# Shaping a nanobody against a DUF4430 domain

A tyrosine on a strand of the target is the most distinctive residue of this site, offering a broad aromatic face with aliphatic and charged side chains nearby. The target is a DUF4430 domain-containing protein from Nibribacter, possibly just one domain of it, and the binder is a nanobody (VHH). All structures and binding effects here come from computation, and only experiments could confirm them.

Target sequence: MAQASQPEKELTVTLNGKPINFEEKYSIDQLRGKLDFTIKDANLVKVTIYLIRGALPFNIYTINGPDDYKDFQFAEWLKGNKGKAKEGKGFQHAKRGDRVLFEYVWDGGASAVNLHLK

Starting nanobody: QVQLQESGGGLVQAGGSLRLTCALSERSFNISLLGWFRQPPGKEREFVASLHWISGITHYTDSVKGRFTISRDNAENTLYLQMNSLKTEDTAVYYCAALKRIPGSSSDFKWYWGQGTQVTVSS

Predicted structure:
């Protein structure tokens, strides 16, 4: 009964031009720099980024267009800031064992991938 | 503002089942996450289950994995919690919740809560 399904589109996340390998765990110090997002042969519509401990996010950032993307400060976001210059409130610093969930939408569907922190 | 209303609570014997329902007042939202929380007698409110709106990814607290199932019905704008194999330690007021983006913000989110429904599991 198995129906072959279309493979989900993979999100490529780069940090200072270097691809993140989602099979690896990263320390917070390794995650300094600017994120870029691409998806092969599709139009990326939206990315929502969750910083999660256990079951619940404690920081979230939504990228709907280049202004959201242009201003996003990933390293500050990992420190519990809202992902823009330190003008918003933040509650908690990211710690080992947390994860960063990239939930993404393209013009043919939606999927998600976890980046695990060490 | 989104309003959430729980129903389906009650008294049940251990080993039994209940299905909680959460009706949401608005159809079109900037919702990122839906969830169920509970407050046992004399304890703080604790996480039970969550469902990511777009991706459908779910998460459960360890004590309910394999027994509880979170789901939604978009046509009815309703969130469910199916609770099977209930134990006395599941006794609590259960709350549904929505995590919603504040309009005009990339990063400002707020939790909206229902009023709660009592679940009592007797031995």
């Amino acid at each position: 009964m198995a129906q072959a399904s279309q493979p989900e589109k993979e999100l490529t996340v780069t940090l200072n031009g270097k691809p993140i390998n989602f099979e690896e765990k990263y320390s917070i110090d390794q995650l300094r720099g600017k994120l870029d997002f691409t998806i092969k042969d599709a139009n990326l519509v939206k990315v929502t980024i969750y910083l999660i401990r256990g079951a619940l996010p404690f920081n979230i950032y939504t990228i709907n267009g280049p202004d959201d993307y242009k201003d996003f400060q990933f390293a500050e976001w990992l420190k519990g800031n809202k992902g823009k210059a330190k003008e918003g409130k933040g509650f908690q610093h990211a710690k080992r064992g947390d994860r960063v969930l990239f939930e993404y939408v393209w013009d043919g569907g939606a999927s998600a991938v976890n980046l695990h922190l060490k | 503002q989104v309003q959430l209303q729980e129903s389906g609570g009650g008294l049940v014997q251990a080993g039994g089942s209940l299905r909680l329902t959460c009706a949401l007042s608005e159809r079109s939202f900037n919702i990122s996450l839906l969830g169920w929380f509970r407050q046992p007698p004399g304890k703080e409110r604790e996480f039970v289950a969550s469902l990511h709106w777009i991706s459908g990814i779910t998460h459960y607290t360890d004590s309910v994995k394999g027994r509880f199932t979170i789901s939604r019905d978009n046509a009815e704008n309703t969130l469910y919690l199916q609770m099977n194999s209930l134990k006395t330690e599941d006794t609590a007021v259960y709350y549904c919740a929505a995590l919603k983006r504040i309009p005009g913000s990339s990063s400002d989110f707020k939790w909206y809560w229902g009023q709660g429904t009592q679940v009592t599991v007797s031995s």

Numbering runs sequentially along each chain and follows no antibody scheme. At the start, the binder's CDR1 loop rests on the target's Tyr50 and Pro57, its framework covers Ala55 and Leu56, and CDR2 reaches Leu101, Glu103 and Val105. CDR3 lies along the target's Ile60 to Thr62 and meets Asp68 and Lys82. Each candidate makes its swaps in the running best, initially this starting design, and is ranked against it by predicted binding.

## Candidate 1

Swapping serine 32 to alanine and isoleucine 54 to leucine gives a design that ranks higher. In CDR1, Ala32 lies against the target's Tyr50 as serine did, and a methyl group plausibly suits that ring. In CDR2, Leu54 keeps its predecessor's contacts with the target's Glu103 and Val105 and also reaches Lys46, while the binder's Ser55 picks up the target's Ser111. Either swap could account for the gain, and both enter the running best.

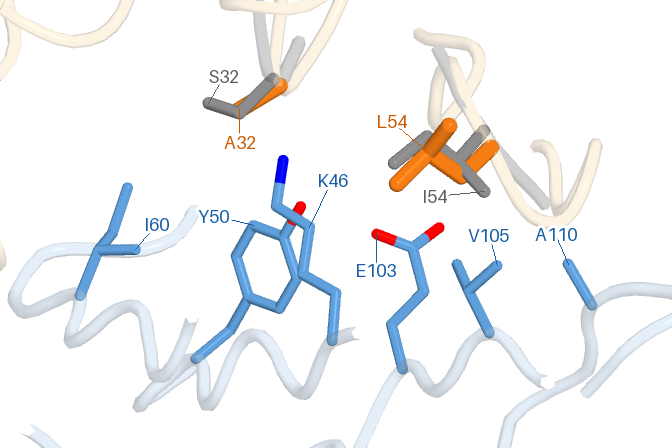
Serine 32 to alanine and isoleucine 54 to leucine near the target's Tyr50, Lys46, Glu103 and Val105, with old side chains gray, new ones orange and target residues blue. Each close-up shows one of several predicted models, with close polar atoms joined by dashes; some don't hold up in repeat predictions, and the text doesn't count them.

## Candidate 2

With serine 107 to threonine and phenylalanine 109 to glycine, both in CDR3, the design ranks far lower. Ser107 had hydrogen bonded to the backbone of the target's Lys82, and Phe109 had covered its Ile60. No reliable binding arrangement emerges for the variant. Stripping a ring from a hydrophobic contact is a likely cost, though threonine's extra methyl may also matter.

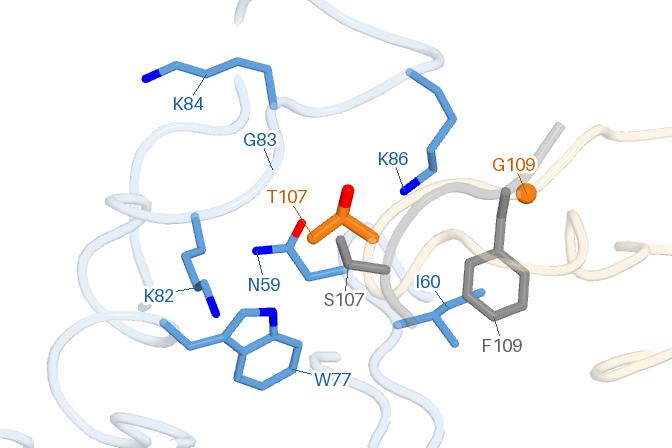
Serine 107 to threonine and phenylalanine 109 to glycine, with the target's Ile60, Lys82 and Lys84.

## Candidate 3

Serine 106 to phenylalanine, paired with lysine 110 to glutamate, ranks far lower, and the complex cannot be modelled with confidence. In the running best, Ser106 of CDR3 sits against the target's Tyr61, pairs backbone to backbone with Thr62 and hydrogen bonds to Asp68. A phenyl ring cannot supply that last bond. The binder's Lys110 has no lasting target contact, but reversing its charge could disturb the loop.

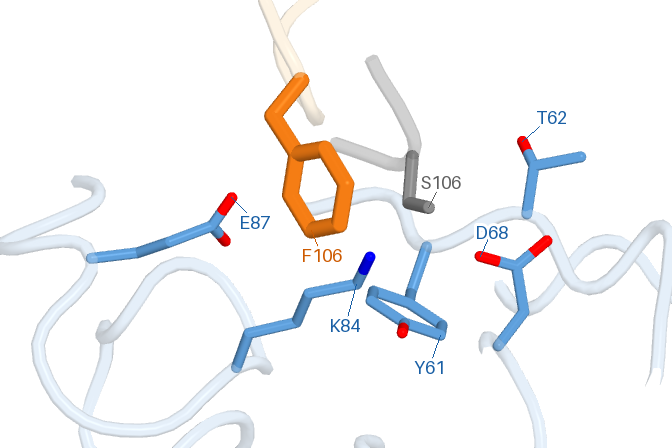
Serine 106 to phenylalanine, overlaid beside the target's Tyr61, Thr62 and Asp68.

## Candidate 4

Here CDR3 takes serine 106 to glycine, serine 107 to leucine and phenylalanine 109 to tyrosine, and the result ranks far lower. Its placement on the target is uncertain. The swaps remove hydroxyls from residues that bonded to the target's Asp68 and Lys82, and add one to the ring that covered Ile60. Glycine may also loosen the loop, but these effects cannot be separated.

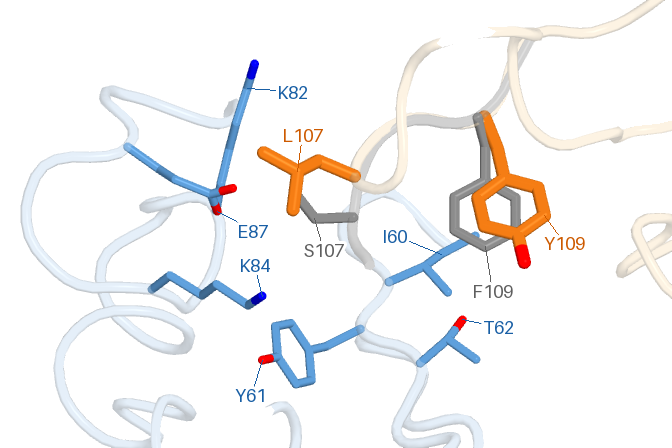
Serine 107 to leucine and phenylalanine 109 to tyrosine, overlaid near the target's Ile60, Lys82 and Glu87.

## Candidate 5

Isoleucine 57 to tryptophan and arginine 101 to histidine together put the design far lower in the ranking. Ile57 of CDR2 had rested on the target's Ala112, and Arg101 of CDR3 on its Thr62. Tryptophan may be too bulky for the first spot, or histidine too short for the second. Without a trustworthy model of the complex, both remain guesses.

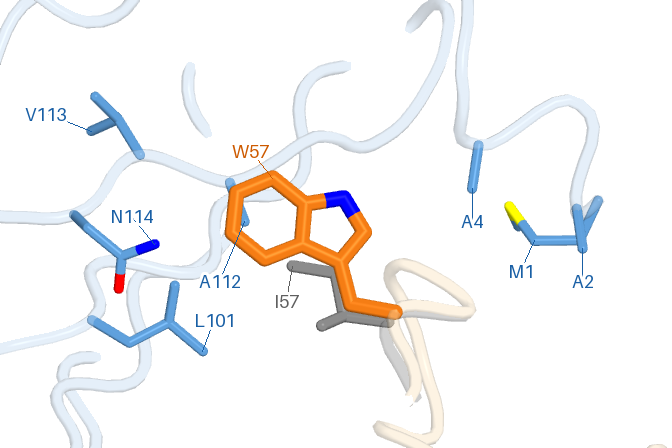
Isoleucine 57 to tryptophan, with the target's Leu101, Ala112 and Val113.

## Candidate 6

The next pair, arginine 101 to lysine and serine 106 to asparagine, ranks far lower. The nanobody settles in a different position, where Lys101 has no stable partner and the backbone of Asn106 bonds to the target's His116. The old contacts of these positions with the target's Tyr61, Thr62 and Asp68 are gone. Keeping the same charge and polarity is evidently not enough to preserve this CDR3 arrangement.

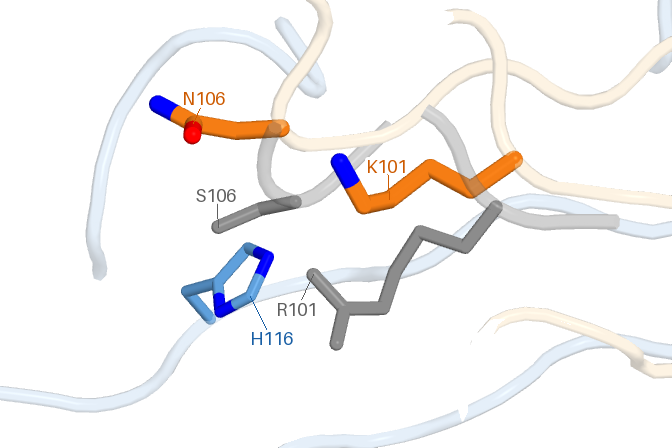
Arginine 101 to lysine and serine 106 to asparagine, overlaid with the target's His116 in view.

## Candidate 7

A design carrying leucine 33 to phenylalanine, serine 55 to glycine and arginine 101 to aspartate ranks far lower and yields no dependable complex. Each swap alters an existing contact: Leu33 in CDR1 lay on the target's Pro57, Ser55 in CDR2 bonded to Glu103 through both backbone and side chain, and Arg101 met Thr62. Losing the serine hydroxyl is one plausible cost, alongside the larger ring and the reversed charge.

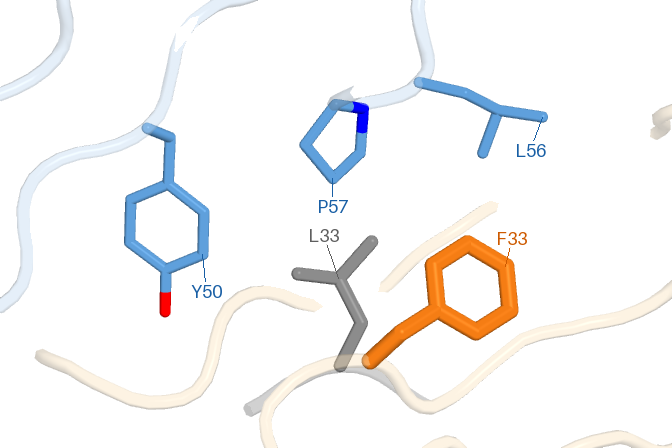
Leucine 33 to phenylalanine, overlaid beside the target's Tyr50, Leu56 and Pro57.

## Candidate 8

Phenylalanine 29 to glutamine ranks about the same. This CDR1 ring only grazes the target's Lys46, and glutamine makes no persistent contact, which suggests the side chain contributes little to the interface. The running best keeps Phe29.

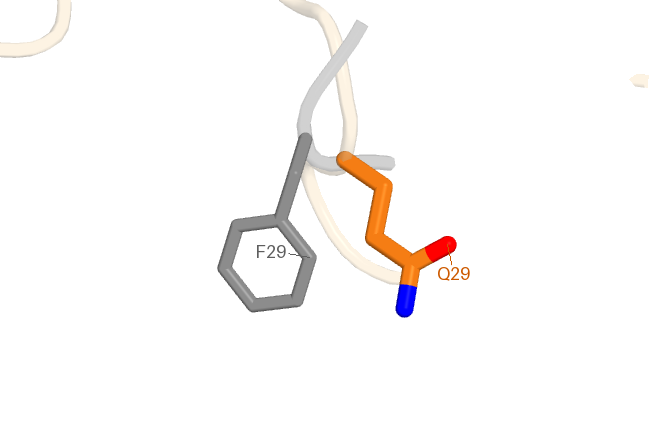
Phenylalanine 29 to glutamine, with no target residue near enough to be drawn.

## Candidate 9

Combining alanine 32 to isoleucine, arginine 101 to serine and aspartate 108 to glutamine gives a lower-ranking design that docks differently. The binder's position 32 leaves the target's Tyr50 for Leu101 and Ala112, and its position 101 loses Thr62. In CDR3, Asp108 had formed a salt bridge with the target's Lys82, whereas neutral Gln108 merely brushes Phe22 and Val113. Crowding at the tyrosine or the missing charge pair could each encourage the move.

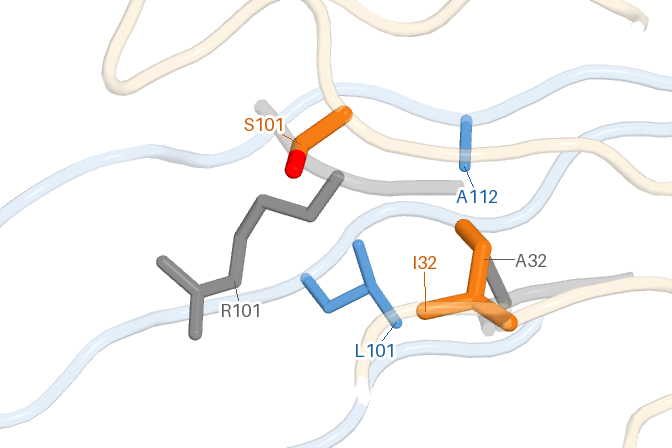
Alanine 32 to isoleucine and arginine 101 to serine, overlaid with the target's Leu101 and Ala112.

## Candidate 10

On its own, histidine 52 to phenylalanine ranks lower. His52 in CDR2 fits against the target's Tyr50 and Leu101, while Phe52 lies on Glu103, Val105 and Ala110 in an altered binding arrangement. Because this swap is isolated, it shows that an aromatic ring alone does not suffice. Histidine's smaller size or its polar nitrogens may be what suits the spot.

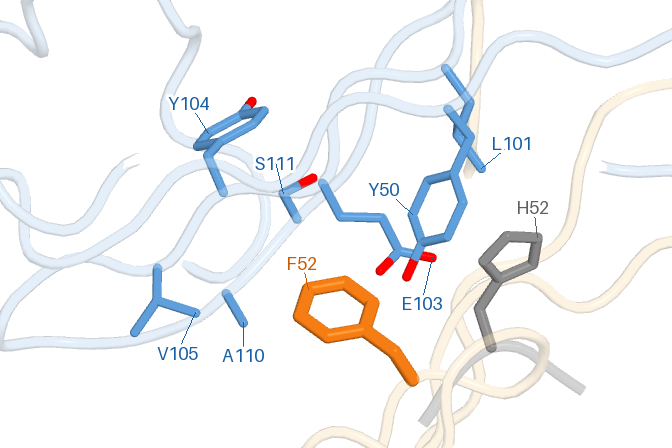
Histidine 52 to phenylalanine, with the target's Tyr50, Leu101, Glu103, Val105 and Ala110.

## Candidate 11

Serine 50 to asparagine, leucine 54 to arginine and isoleucine 57 to valine, all in CDR2, produce a design that ranks higher. Ser50 scarcely reached the target's Ala55, but the longer Asn50 hydrogen bonds to its backbone. Arg54 stays on the target's Glu103 and Val105 while losing Lys46, and Val57 only skims Ala112. The binder's Arg101 also ends up near the target's Lys46, bringing like charges together.

The new hydrogen bond is an attractive explanation, though no variant tests it alone. All three swaps pass into the running best.

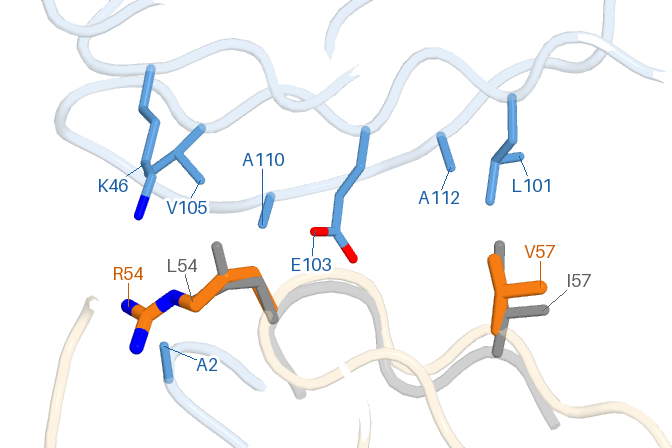
Leucine 54 to arginine and isoleucine 57 to valine, with the target's Lys46, Glu103, Val105 and Ala112.

## Candidate 12

When phenylalanine 29 to tyrosine joins histidine 52 to asparagine and leucine 99 to phenylalanine, the design ranks far lower, with no convincing placement. In the running best, the backbone of Phe29 bonds to the target's Lys46, His52 lies on Tyr50 and Leu101, and Leu99 of CDR3 lightly touches Pro57 and Ile60. Asparagine keeps polarity but gives up the ring, which may matter here, though crowding at position 99 is also possible.

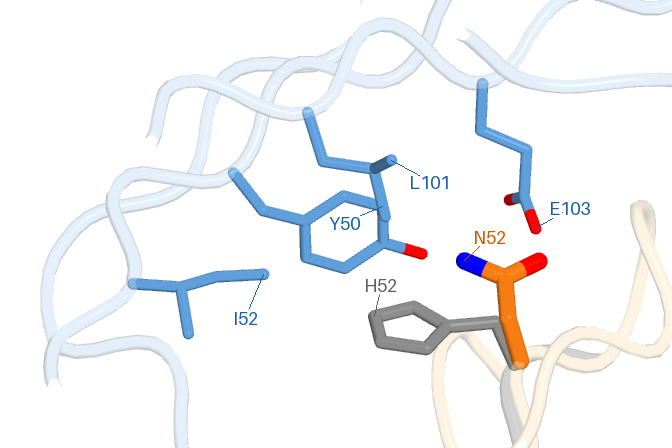
Histidine 52 to asparagine, overlaid near the target's Tyr50, Ile52 and Leu101.

## Candidate 13

Serine 106 to glutamine leaves the ranking essentially unchanged. Gln106 preserves the contact with the target's Tyr61 and the backbone pairing with Thr62, and adds hydrogen bonds to Tyr61 and to the backbones of Thr62 and Asp68. So this position can accept a longer polar side chain. The extra bonds bring no predicted gain, perhaps because immobilizing glutamine and shedding its water offsets them. Ser106 stays.

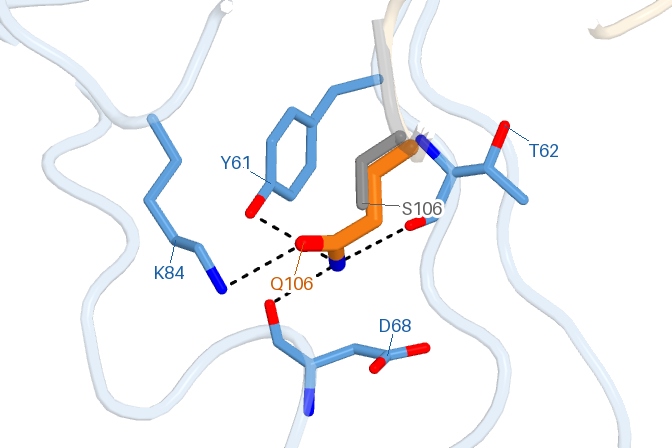
Serine 106 to glutamine, with the target's Tyr61, Thr62 and Asp68.

## Candidate 14

Arginine 54 to alanine ranks higher. Ala54 still touches the target's Glu103 but gives up Val105, and the close approach between the binder's Arg101 and the target's Lys46 disappears. Arg54 showed no salt bridge with Glu103, so its long, charged side chain may have contributed little. Relief of the like-charge contact could also help. Ala54 joins the running best.

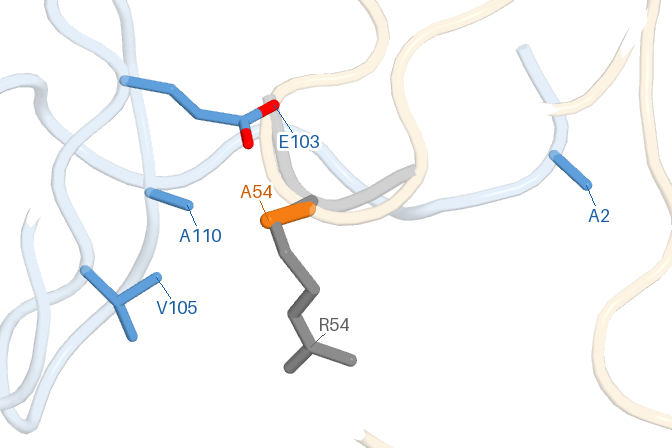
Arginine 54 to alanine, with the target's Glu103, Val105 and Ala110.

## Candidate 15

Far lower is where leucine 99 to glycine with serine 106 to tyrosine ranks, and the modelled complex is unreliable. Leu99 made only light contact with the target's Pro57 and Ile60, but may support CDR3 itself. Ser106 had bonded to the target's Thr62 and Asp68, and a rigid ring might fit there less readily than flexible glutamine. Either swap could be responsible.

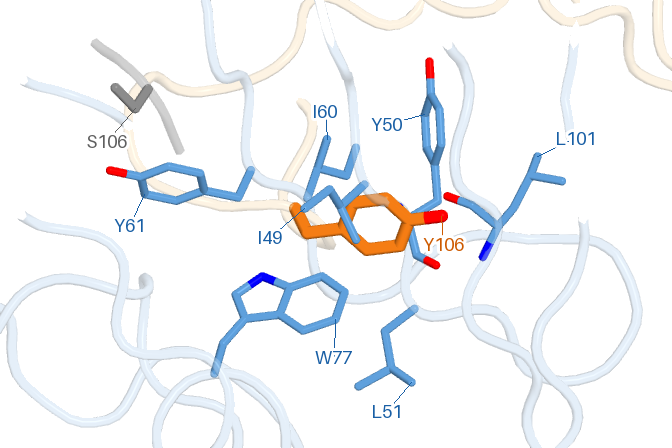
Serine 106 to tyrosine, overlaid with the target's Tyr50, Ile60 and Tyr61.

## Candidate 16

Glycine 56 to serine ranks lower. Neither version of this CDR2 residue holds a contact with the target, so the contacts do not explain the result. Glycine may allow a backbone turn that positions the binder's neighbouring Ser55.

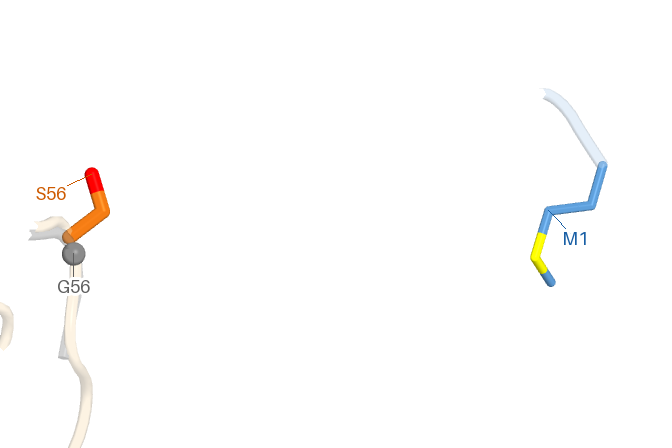
Glycine 56 to serine, with the target's Met1.

## Candidate 17

Aspartate 108 to tryptophan drops the design far lower. The salt bridge with the target's Lys82 is lost, and the nanobody relocates, placing Trp108 against another patch that includes the target's Pro7, Leu11, Phe22 and Tyr104. These new contacts do not compensate. The result suggests that a small acidic side chain here helps hold the original arrangement.

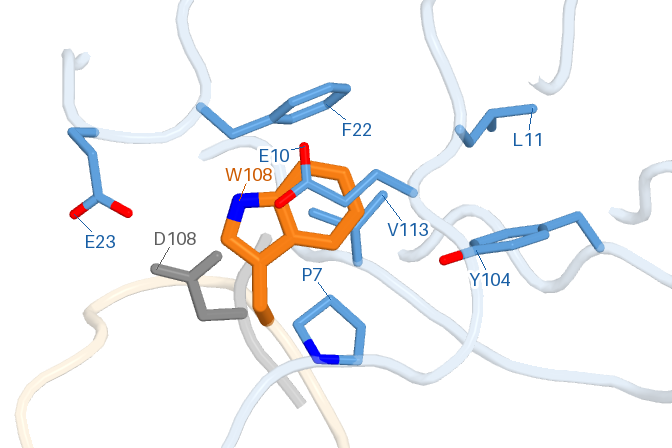
Aspartate 108 to tryptophan, overlaid with the target's Pro7, Leu11, Phe22 and Tyr104.

## Candidate 18

With asparagine 50 to glutamine, serine 106 to aspartate and aspartate 108 to glutamate, the candidate ranks far lower and finds no credible position on the target. Asp106 would put a negative charge where serine bonded to the target's acidic Asp68. The other swaps lengthen side chains that already reached the target's Ala55 backbone and Lys82. Repulsion and mismatched reach are both plausible.

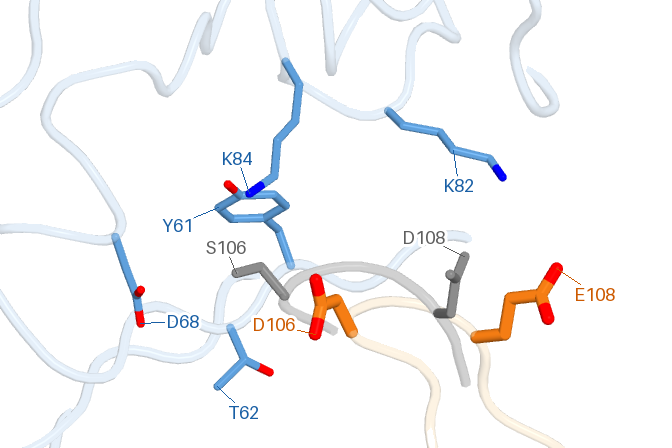
Serine 106 to aspartate and aspartate 108 to glutamate, with the target's Thr62, Asp68 and Lys82.

## The final design

The best design overall is candidate 14, which ranks far higher than the start and has a confidently predicted interface. Its net swaps are serine 32 to alanine, serine 50 to asparagine, isoleucine 54 to alanine and isoleucine 57 to valine.

Final nanobody: QVQLQESGGGLVQAGGSLRLTCALSERSFNIALLGWFRQPPGKEREFVANLHWASGVTHYTDSVKGRFTISRDNAENTLYLQMNSLKTEDTAVYYCAALKRIPGSSSDFKWYWGQGTQVTVSS

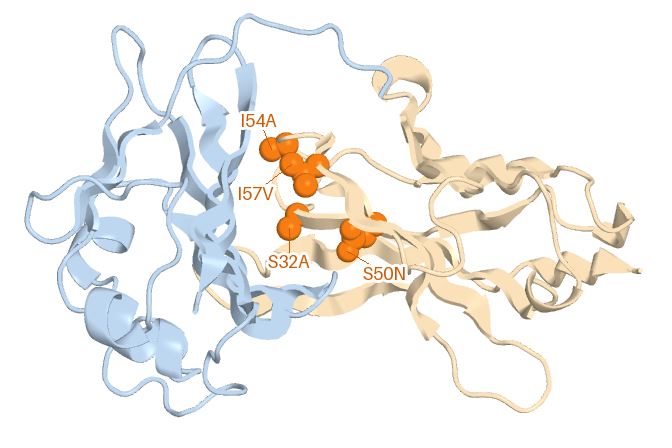
The whole final complex, with the target pale blue, the binder pale orange and side chains that differ from the start as orange spheres.

## What this target wants

The predictions favor a binder that covers the target's hydrophobic strand residues. The binder's Phe37, Phe47 and Trp111 gather on Leu56, its Leu33 on Pro57 and its Phe109 on Ile60, although none is tested alone. Against the target's Tyr50, the favored design places a small Ala32 and the polar ring of His52.

In CDR2, the predictions favor Asn50 reaching the backbone of the target's Ala55, Ser55 bonding to Glu103, alanine over arginine at 54 and glycine at 56. In CDR3, they favor serine or glutamine at 106 with backbone pairing to the target's Thr62, and Asp108 opposite Lys82. The final design also keeps Ser107, bonded to the target's Glu87, and Arg101, resting on Thr62.

The clearest swaps to avoid are phenylalanine at 52, serine at 56 and tryptophan at 108, each of which ranks lower alone. Every candidate that alters the binder's Arg101 or makes several CDR3 swaps also ranks lower, though the individual causes stay unresolved. The computed gains all come from adjusting CDR1 and CDR2 while leaving the CDR3 sequence intact.